Scientist: The surface this antibody Fv covers is an acidic loop, with neighbouring helices and strands, on an HTH arsR-type domain-containing protein from Thermodesulfobacteriota.

The target is: MNTQYLQTLPDDWEAVARVFSALGDATRQKILLLFEPGESISLKSLTELLPLSRTAVTHHVTTLVRAGLLQPSKRGREVYYSLDLELAIEALDKVRTYAAEMLAASGEQMP

The starting binder is: VH: QVQLVQSGAEVKKPGASVKVSCKAFGYTFTLHSIHWVRQAPGQGLEWVGWITKHAIDINYAQKFQGRVTMTRDTSISTAYMELSRLRSDDTAVYYCARLDLPAVPEHIWGQGTMVTVSS VL: DIQMTQSPSSVSASVGDRVTIACRASESIRYSLNWYQQRPGKAPQLLIYAASILQSGVPSRFSGSGSGTDFTLTINSLQPEDFATYYCQQRRGALITFGGGTKLEIK

Structure prediction before any mutation:
């Protein structure tokens, strides 16, 4: 990674930033925990299952979709969402790998 | 305590139907899906299907399509599995289970319901 | 449906032995594989999820590895309570399938 200040993040680090920003909210974590693997839930059902206003649900869901953590699918006039944690795993792995490389370099320099 | 309590053992003749109940205690029933898994005597585990927490999605293993119906009654926190046109090879213990993601603490299994199909 | 092939179907081993059980999926399930332990007359209990992560309370002598189509459960230094039947189980999507099981018996 270039350590010099940049005007924008490299594309792969911008994706990481979106994932961490989306996961950094307890309400959004609770929303993700509603989903079982393979389950699709409509926006209407999400507003019924959550103790949140429709506006708040829509905002959180939009944030999760932008981060790639929920995948939208249209069925007629309704939009359904399903869980997709592959981008989250990739983001976590990228940060973990970076930290591990920094720790290894620090350990080699520490007698 | 969080638990799933199933209806008692059943003996049925070939061609009949059986309906097994699974009552939930100690948690908000509508926030969790219910899975059904069976195990024939001396045999392995076999997933039968699931009914989601909002009952919009119901999926069955291909083997059971057309013979199984899963329903629930949220007013009494009870899930049901009905299997029709029973055959001798449907003899098994039938479990209901809450199989949440591991980050949400527990897999909870019912005690099992023995269904015996004999002539 | 995704087929899960588990081998061997049974193993005889002694306390203190190391045992390895294999599980193969008919198509990639990435890391979406669980391992269960079942004692006679009891419901299954989750041991490992996401191929390699131990469920809370599971002894460290259990380990899982693999991804994609090939997975392994390893039990190091068998204890008397480990003699049971073990199942792999995939959950990549809504449809769940189990392996055929491996019965671990005392030699």
């Amino acid at each position: 990674m270039n350590t010099q200040y940049l005007q924008t993040l490299p594309d792969d680090w911008e994706a990481v930033a979106r994932v961490f920003s989306a996961l950094g909210d307890a309400t959004r974590q609770k929303i993700l925990l509603l989903f079982e693997p393979g389950e699709s839930i409509s926006l209407k059902s999400l507003t019924e299952l959550l103790p949140l206003s429709r506006t708040a649900v829509t905002h959180h869901v939009t944030t999760l979709v932008r981060a790639g953590l929920l995948q939208p699918s249209k069925r007629g006039r309704e939009v359904y969402y399903s869980l997709d944690l592959e981008l989250a795993i990739e983001a976590l792995d990228k940060v973990r790998t970076y930290a591990a490389e920094m720790l290894a370099a620090s350990g080699e320099q520490m007698p | 305590q969080v638990q799933l309590v199933q209806s008692g053992a059943e003996v049925k003749k070939p061609g009949a139907s059986v309906k097994v109940s699974c009552k939930a205690f100690g948690y908000t029933f509508t926030l969790h899906s219910i899975h059904w898994v069976r195990q024939a005597p001396g045999q392995g585990l076999e997933w039968v299907g699931w009914i989601t927490k909002h009952a919009i999605d119901i999926n069955y293993a291909q083997k059971f399509q057309g013979r199984v119906t899963m329903t629930r009654d949220t007013s009494i926190s009870t899930a049901y599995m009905e299997l029709s046109r029973l055959r001798s090879d449907d003899t098994a213990v039938y479990y209901c289970a809450r199989l949440d993601l591991p980050a949400v603490p527990e897999h909870i299994w019912g005690q099992g319901t023995m269904v015996t199909v004999s002539s | 449906d995704i087929q899960m092939t588990q081998s061997p179907s049974s193993v005889s081993a002694s306390v203190g032995d190391r045992v390895t059980i294999a599980c193969r999926a008919s198509e990639s399930i990435r890391y979406s594989l669980n391992w269960y332990q079942q004692r006679p007359g009891k419901a299954p209990q989750l041991l490992i999820y996401a191929a390699s992560i131990l469920q809370s309370g599971v002894p460290s002598r259990f380990s899982g590895s693999g991804s994609g189509t090939d997975f392994t459960l390893t039990i190091n230094s068998l204890q008397p309570e480990d003699f049971a039947t073990y199942y792999c189980q995939q959950r990549r999507g809504a449809l769940i399938t189990f392996g055929g099981g491996t019965k671990l018996e005392i030699k």

Colleague: All the structures, and every verdict on whether a change helps, harms or preserves binding, are computed rather than measured. Numbering is sequential along each chain. Binder residues carry VH or VL; the rest are the target's. The parent is the best design so far.

Scientist: VL Arg30 forms a salt bridge with Glu86, while VL Arg91 forms one with Glu36 and rests on Pro37. How would VL Arg30Tyr + VL Arg91Leu fare?

Colleague: Likely far worse than the parent, which stays. No reliable bound structure emerges. Removing two positive charges that face glutamates is a plausible cause, though their shares can't be separated.

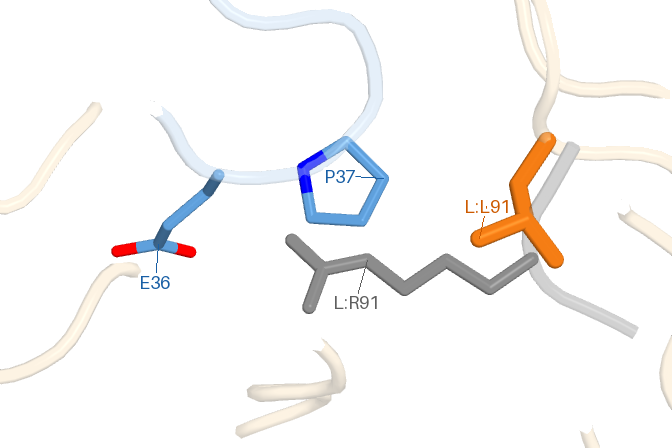
VL Arg91Leu beside Glu36 and Pro37, with the old side chain gray, the new one orange and target residues blue. Only one of the repeated predictions is pictured each time, with dashes for its possible hydrogen bonds; the text follows the consensus of the predictions, so the two can differ.

Scientist: VH His54 lies against Ile41, and VH Asp100 sits near the similarly charged Glu36. What does VH His54Phe + VH Asp100Ser do to affinity?

Colleague: Predicted affinity rises, and this becomes the parent. The phenylalanine, in CDR-H2, settles against Ser45 and Leu49 on a helix. In CDR-H3, the serine makes no lasting contact and VH Leu101 leaves Pro37. Better hydrophobic packing, less repulsion or both could explain the gain.

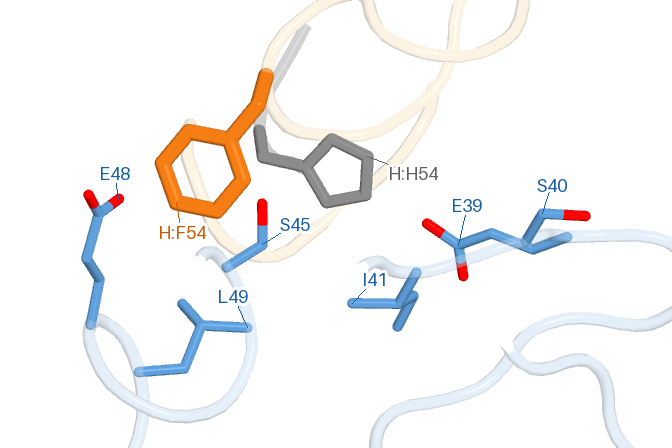
VH His54Phe near Ile41, Ser45 and Leu49.

Scientist: In CDR-H2, VH Thr52 touches Glu39 and VH Ile56 touches Tyr80. Is VH Thr52Ser + VH Ile56Glu favourable?

Colleague: Yes, it is predicted to be, and both changes carry forward. The serine still touches Glu39. The glutamate keeps the Tyr80 contact, hydrogen-bonds to Ser45 and to Ser42's side chain and backbone, and bonds to Arg75 through its own backbone. That polar network may outweigh a hydrogen bond lost between VH Asp57 and Ser40, although neither change is tested alone.

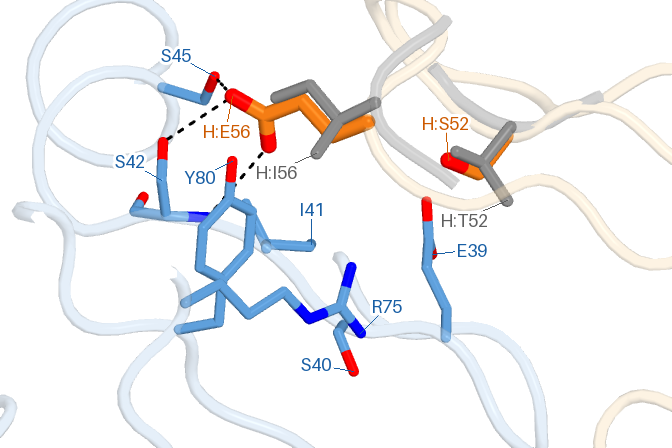
VH Thr52Ser + VH Ile56Glu among Glu39, Ser42, Ser45, Arg75 and Tyr80.

Scientist: VH Leu99, in CDR-H3, only grazes Glu36. How would VH Leu99Arg compare with the parent?

Colleague: Likely worse, so it is dropped. The arginine lies against Pro37 without forming a salt bridge to Glu36, and VH Ala103 loses contact with Leu33. The longer side chain may unsettle CDR-H3 while finding no partner for its charge.

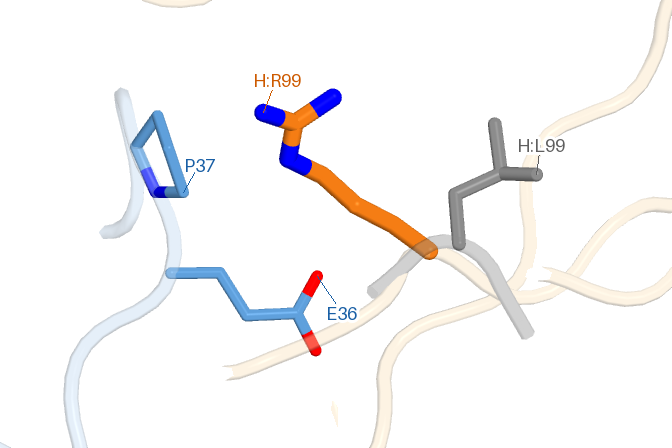
VH Leu99Arg beside Glu36 and Pro37.

Scientist: VH Trp50 leans on Glu39, and VH Asp57 has a hydrogen bond to the Ser40 backbone and a salt bridge with Arg75. Describe the effect of VH Trp50Thr + VH Asp57Lys.

Colleague: Predicted affinity falls sharply. The threonine has no stable contact, and the lysine puts positive charge near Arg75, which also loses its bond to VH Glu56. VH Ser52 now hydrogen-bonds to Glu39 and VH Phe54 reaches Ile41, but lost aromatic packing and new repulsion probably dominate.

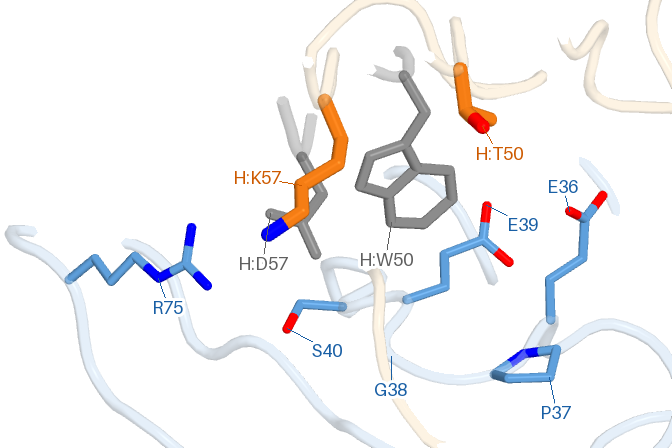
VH Trp50Thr + VH Asp57Lys near Glu39, Ser40 and Arg75.

Scientist: VL Ala94, in CDR-L3, sits against Gly38. Does VL Ala94Arg help binding?

Colleague: It is predicted to be about neutral, so the parent stays. The arginine keeps the Gly38 contact, while VH Glu56 loses its backbone bond to Arg75. There seems to be room for a longer side chain, but no new partner for it.

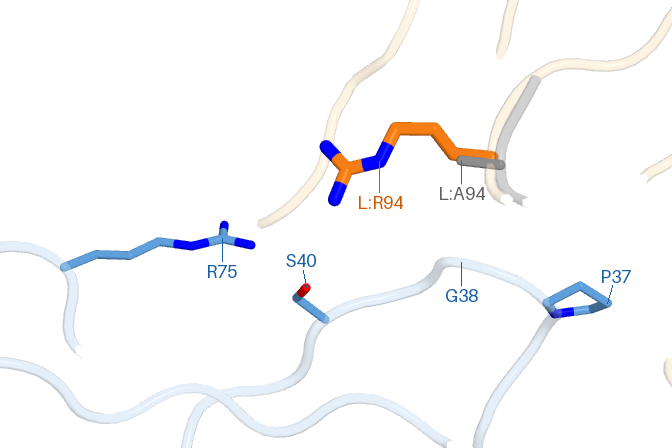
VL Ala94Arg near Pro37, Gly38, Ser40 and Arg75.

Scientist: VL Arg91 pairs with Glu36, rests on Pro37 and hydrogen-bonds to that proline's backbone. Were the binder to carry VL Arg91Asn alone, how would it fare?

Colleague: Likely worse than the parent. The asparagine only brushes Pro37, and the salt bridge and hydrogen bond are gone. This single change suggests that arginine's reach and charge matter at the acidic loop.

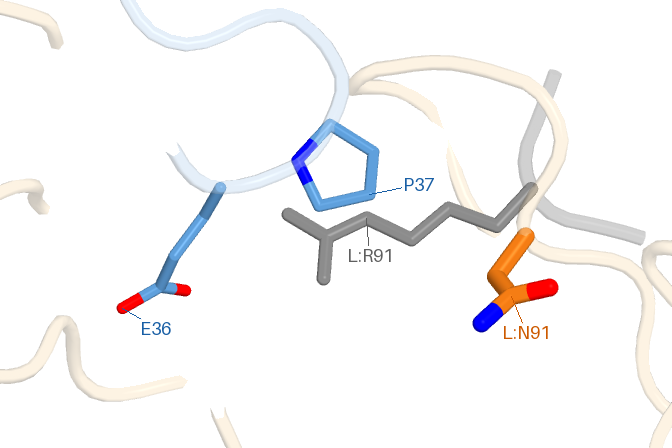
VL Arg91Asn beside Glu36 and Pro37.

Scientist: Near that arginine, VL Gly93 lightly touches Pro37 and Gly38. What happens with VL Arg91His + VL Gly93Thr?

Colleague: Predicted affinity drops steeply. The histidine rests on Pro37 without pairing with Glu36, and the threonine just grazes Gly38, though VH Phe54 gains Ile41. The missing salt bridge probably contributes, and replacing a flexible glycine may also strain CDR-L3.

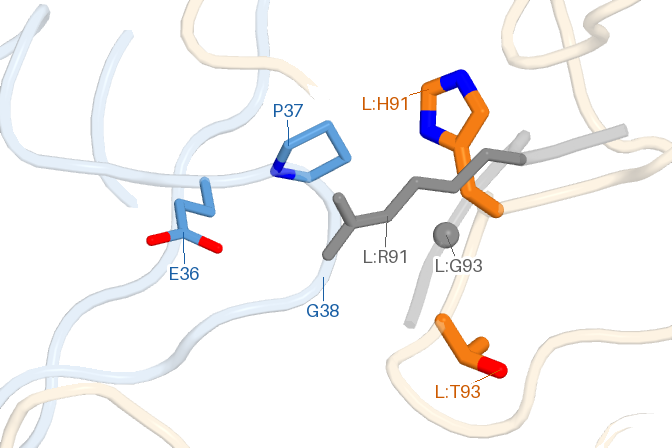
VL Arg91His + VL Gly93Thr beside Glu36, Pro37 and Gly38.

Scientist: VH Glu56 bonds to Ser42, Ser45 and Arg75 and touches Tyr80, while VL Arg91 holds Glu36 and Pro37. Is VH Glu56Ala + VL Arg91His favourable?

Colleague: No, the prediction is unfavourable. The alanine retains only the backbone bond to Arg75, and the histidine scarcely reaches Pro37. VH Asp57 gains packing against Ser40, apparently too little to replace the polar contacts lost at both positions.

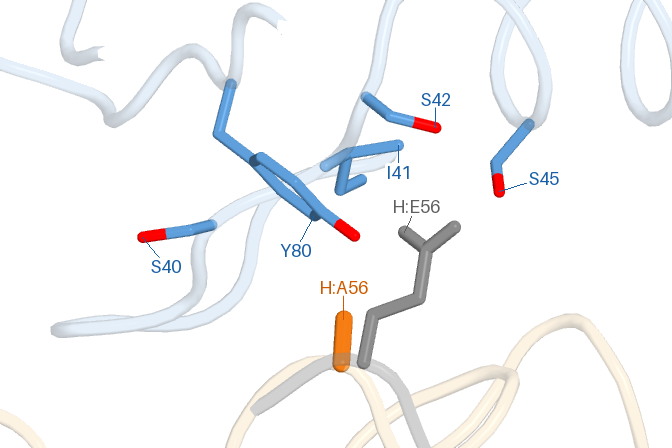
VH Glu56Ala near Ser42, Ser45 and Tyr80.

Scientist: VH Phe54 covers Ser45 and Leu49, and VL Gly93 skims Pro37 and Gly38. How would a design with VH Phe54Trp + VL Gly93Asn do?

Colleague: Likely worse than the parent. The tryptophan keeps both contacts and adds Ile41, while the asparagine skims the same residues as the glycine. VH Asp57 also settles against Ser40, and VL Arg92 gains a salt bridge with Glu86. These contacts don't explain the decline.

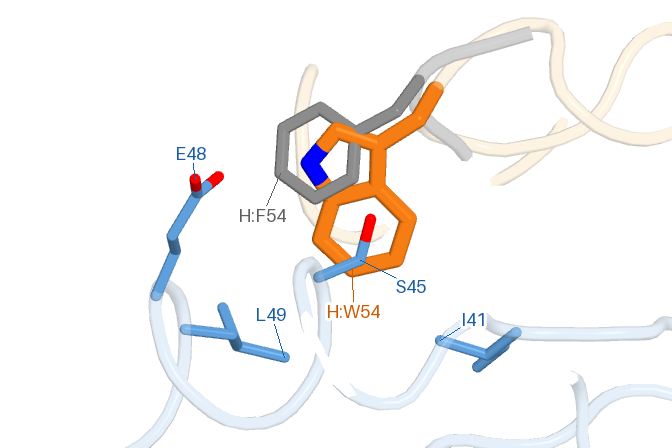
VH Phe54Trp among Ile41, Ser45, Glu48 and Leu49.

Scientist: VH Asp57 engages the Ser40 backbone and Arg75, and VL Arg30, in CDR-L1, pairs with Glu86. How does affinity respond to VH Asp57Leu + VL Arg30Thr?

Colleague: Predicted affinity falls. The leucine only brushes Gly38, Glu39 and Ser40, and the threonine has no lasting contact. VH Ser52 loses Glu39, and VH Glu56 loses its bonds to Arg75 and the Ser40 backbone's neighbour, the Ser42 backbone. A side chain unable to hydrogen-bond may loosen CDR-H2, though losing the Glu86 salt bridge could matter too.

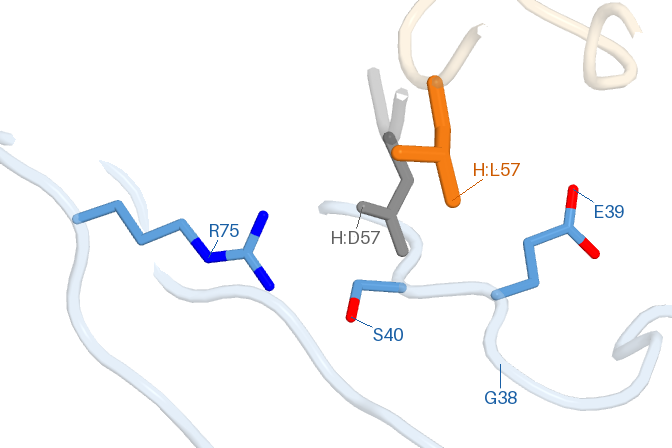
VH Asp57Leu near Gly38, Glu39, Ser40 and Arg75.

Scientist: VH Ser52 sits against Glu39. Is VH Ser52Arg a favourable change?

Colleague: No, it is predicted to be strongly unfavourable. The arginine touches Glu39 and bonds to the Gly38 backbone, but VH Trp50 loses Glu39 and VH Glu56 loses its bonds to Ser42. Its bulk probably pushes its neighbours out of place.

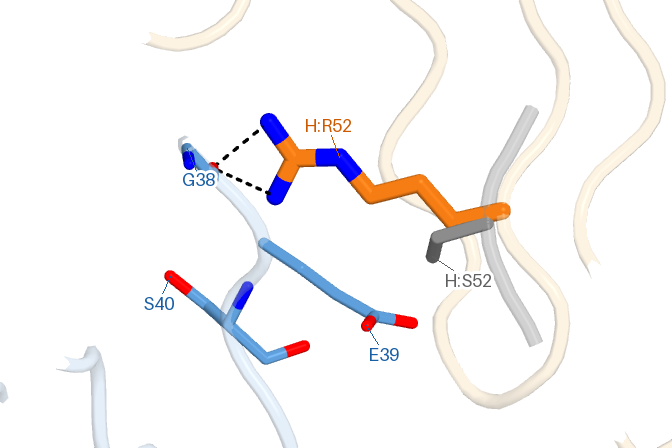
VH Ser52Arg beside Gly38, Glu39 and Ser40.

Scientist: VH Glu56 has its hydrogen bonds and its Tyr80 contact, and VL Gly93 grazes Pro37 and Gly38. How would VH Glu56Tyr + VL Gly93Tyr fare?

Colleague: Likely worse than the parent. VH Tyr56 keeps only Tyr80, and VL Tyr93 finds no stable partner. VH Phe54 gains Ile41 and VL Arg92 pairs with Glu86, but these seemingly can't offset the lost bonds to Ser42 and Ser45 or any cost of replacing the glycine.

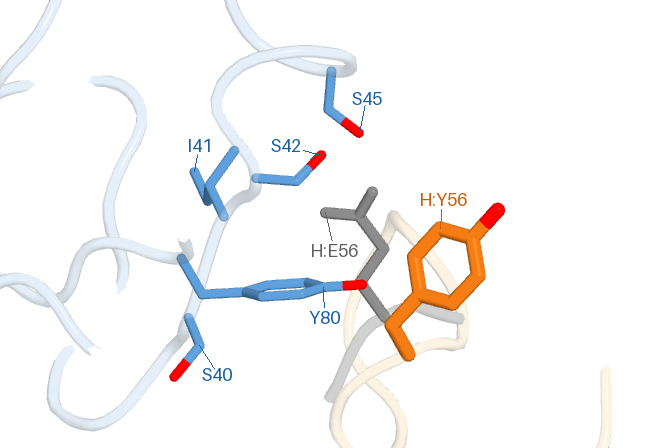
VH Glu56Tyr near Ser42, Ser45 and Tyr80.

Scientist: VH Lys53 bonds to the Leu34 backbone and forms a salt bridge with Glu39, while VH Phe54 covers Ser45 and Leu49. Describe the effect of VH Lys53Met + VH Phe54Gln.

Colleague: Predicted affinity falls a long way. Both new side chains make only glancing contacts, and VH Glu56 loses its bond to Arg75. Although VL Arg30 gains Ile89 and VL Arg92 pairs with Glu86, removing a charged anchor and an aromatic contact together probably costs much more.

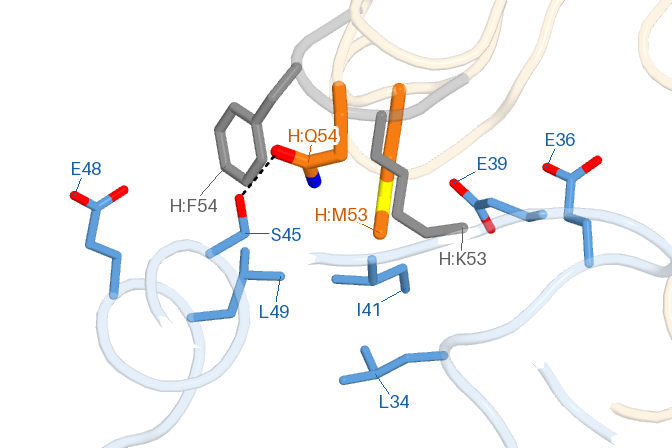
VH Lys53Met + VH Phe54Gln among Leu34, Glu39, Ile41, Ser45 and Leu49.

Scientist: VH Ser52 touches Glu39, and VH Lys53 holds both Glu39 and Leu34. Does VH Ser52His + VH Lys53His favour binding?

Colleague: No, it is predicted to be very harmful. The model gives no trustworthy placement, so the new contacts are unknown. Histidine is bulkier than serine, and shorter and usually less charged than lysine, so crowding and a lost salt bridge are both plausible.

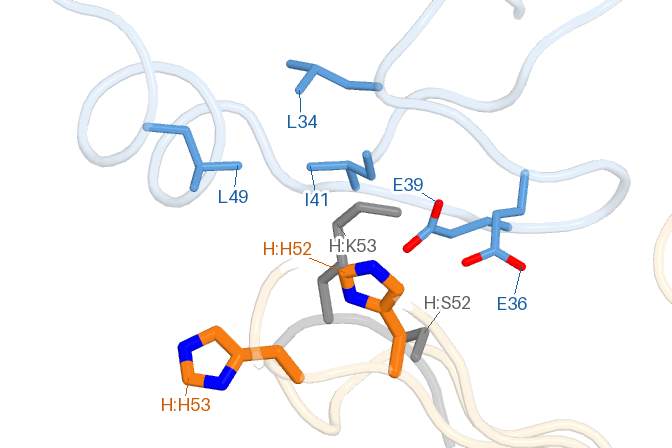
VH Ser52His + VH Lys53His near Leu34, Glu36 and Glu39.

Scientist: VH Asp57 bonds to the Ser40 backbone and pairs with Arg75. How would VH Asp57Thr compare?

Colleague: Likely better than the parent, so it is kept. The threonine preserves the Ser40 backbone bond and adds packing against Glu39. The salt bridge goes, as does the VH Glu56 bond to Arg75. Fitting the loop while hydrogen-bonding to it may matter more here than charge; neither lysine nor leucine keeps that bond.

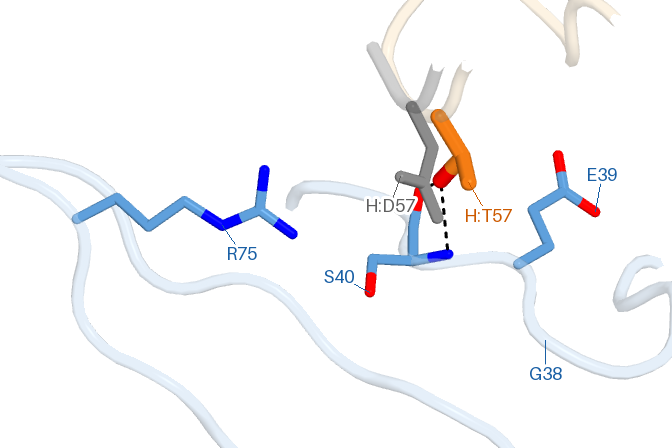
VH Asp57Thr beside Glu39, Ser40 and Arg75.

Scientist: Which design is best overall?

Colleague: The one carrying VH Thr52Ser + VH His54Phe + VH Ile56Glu + VH Asp57Thr + VH Asp100Ser, with VL unchanged. It is predicted to bind far better than the start, with moderate confidence in the modelled interface.

Its sequence is: VH: QVQLVQSGAEVKKPGASVKVSCKAFGYTFTLHSIHWVRQAPGQGLEWVGWISKFAETINYAQKFQGRVTMTRDTSISTAYMELSRLRSDDTAVYYCARLSLPAVPEHIWGQGTMVTVSS VL: DIQMTQSPSSVSASVGDRVTIACRASESIRYSLNWYQQRPGKAPQLLIYAASILQSGVPSRFSGSGSGTDFTLTINSLQPEDFATYYCQQRRGALITFGGGTKLEIK

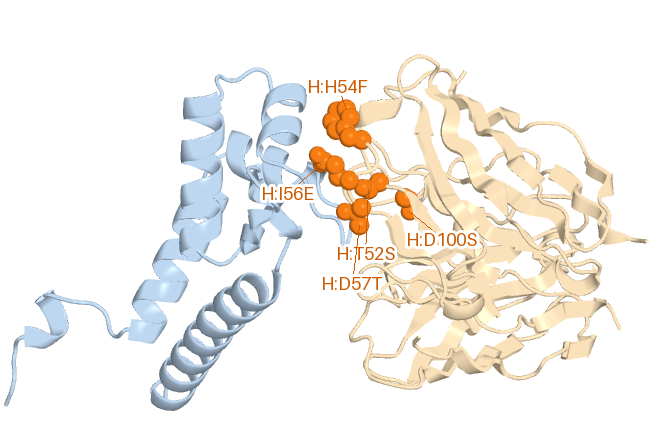
The final complex, with the target pale blue, the binder pale orange and side chains that differ from the start as orange spheres.

Scientist: What does this target want from a binder?

Colleague: The predictions favour long, positive side chains at the loop's glutamates: VL Arg91 for Glu36 and VH Lys53 for Glu39. VH Ser33 and VH His35 also hydrogen-bond to Glu36, VH Trp50 lies along the loop, and VL Arg30 pairs with Glu86. In CDR-H2 they favour a small residue at VH 52, phenylalanine at VH 54 against Leu49, glutamate at VH 56 for Ser42 and Ser45, and threonine at VH 57 for the Ser40 backbone. A neutral residue at VH 100 avoids like charges near Glu36. Several of these preferences rest on paired changes.

They disfavour bulk at VH 52, arginine at VH 99, and designs that give up the salt bridges to Glu36 and Glu39 or the bonds to those serines. Even on this acidic surface, positive charge seems to pay only where it reaches a partner without displacing its neighbours.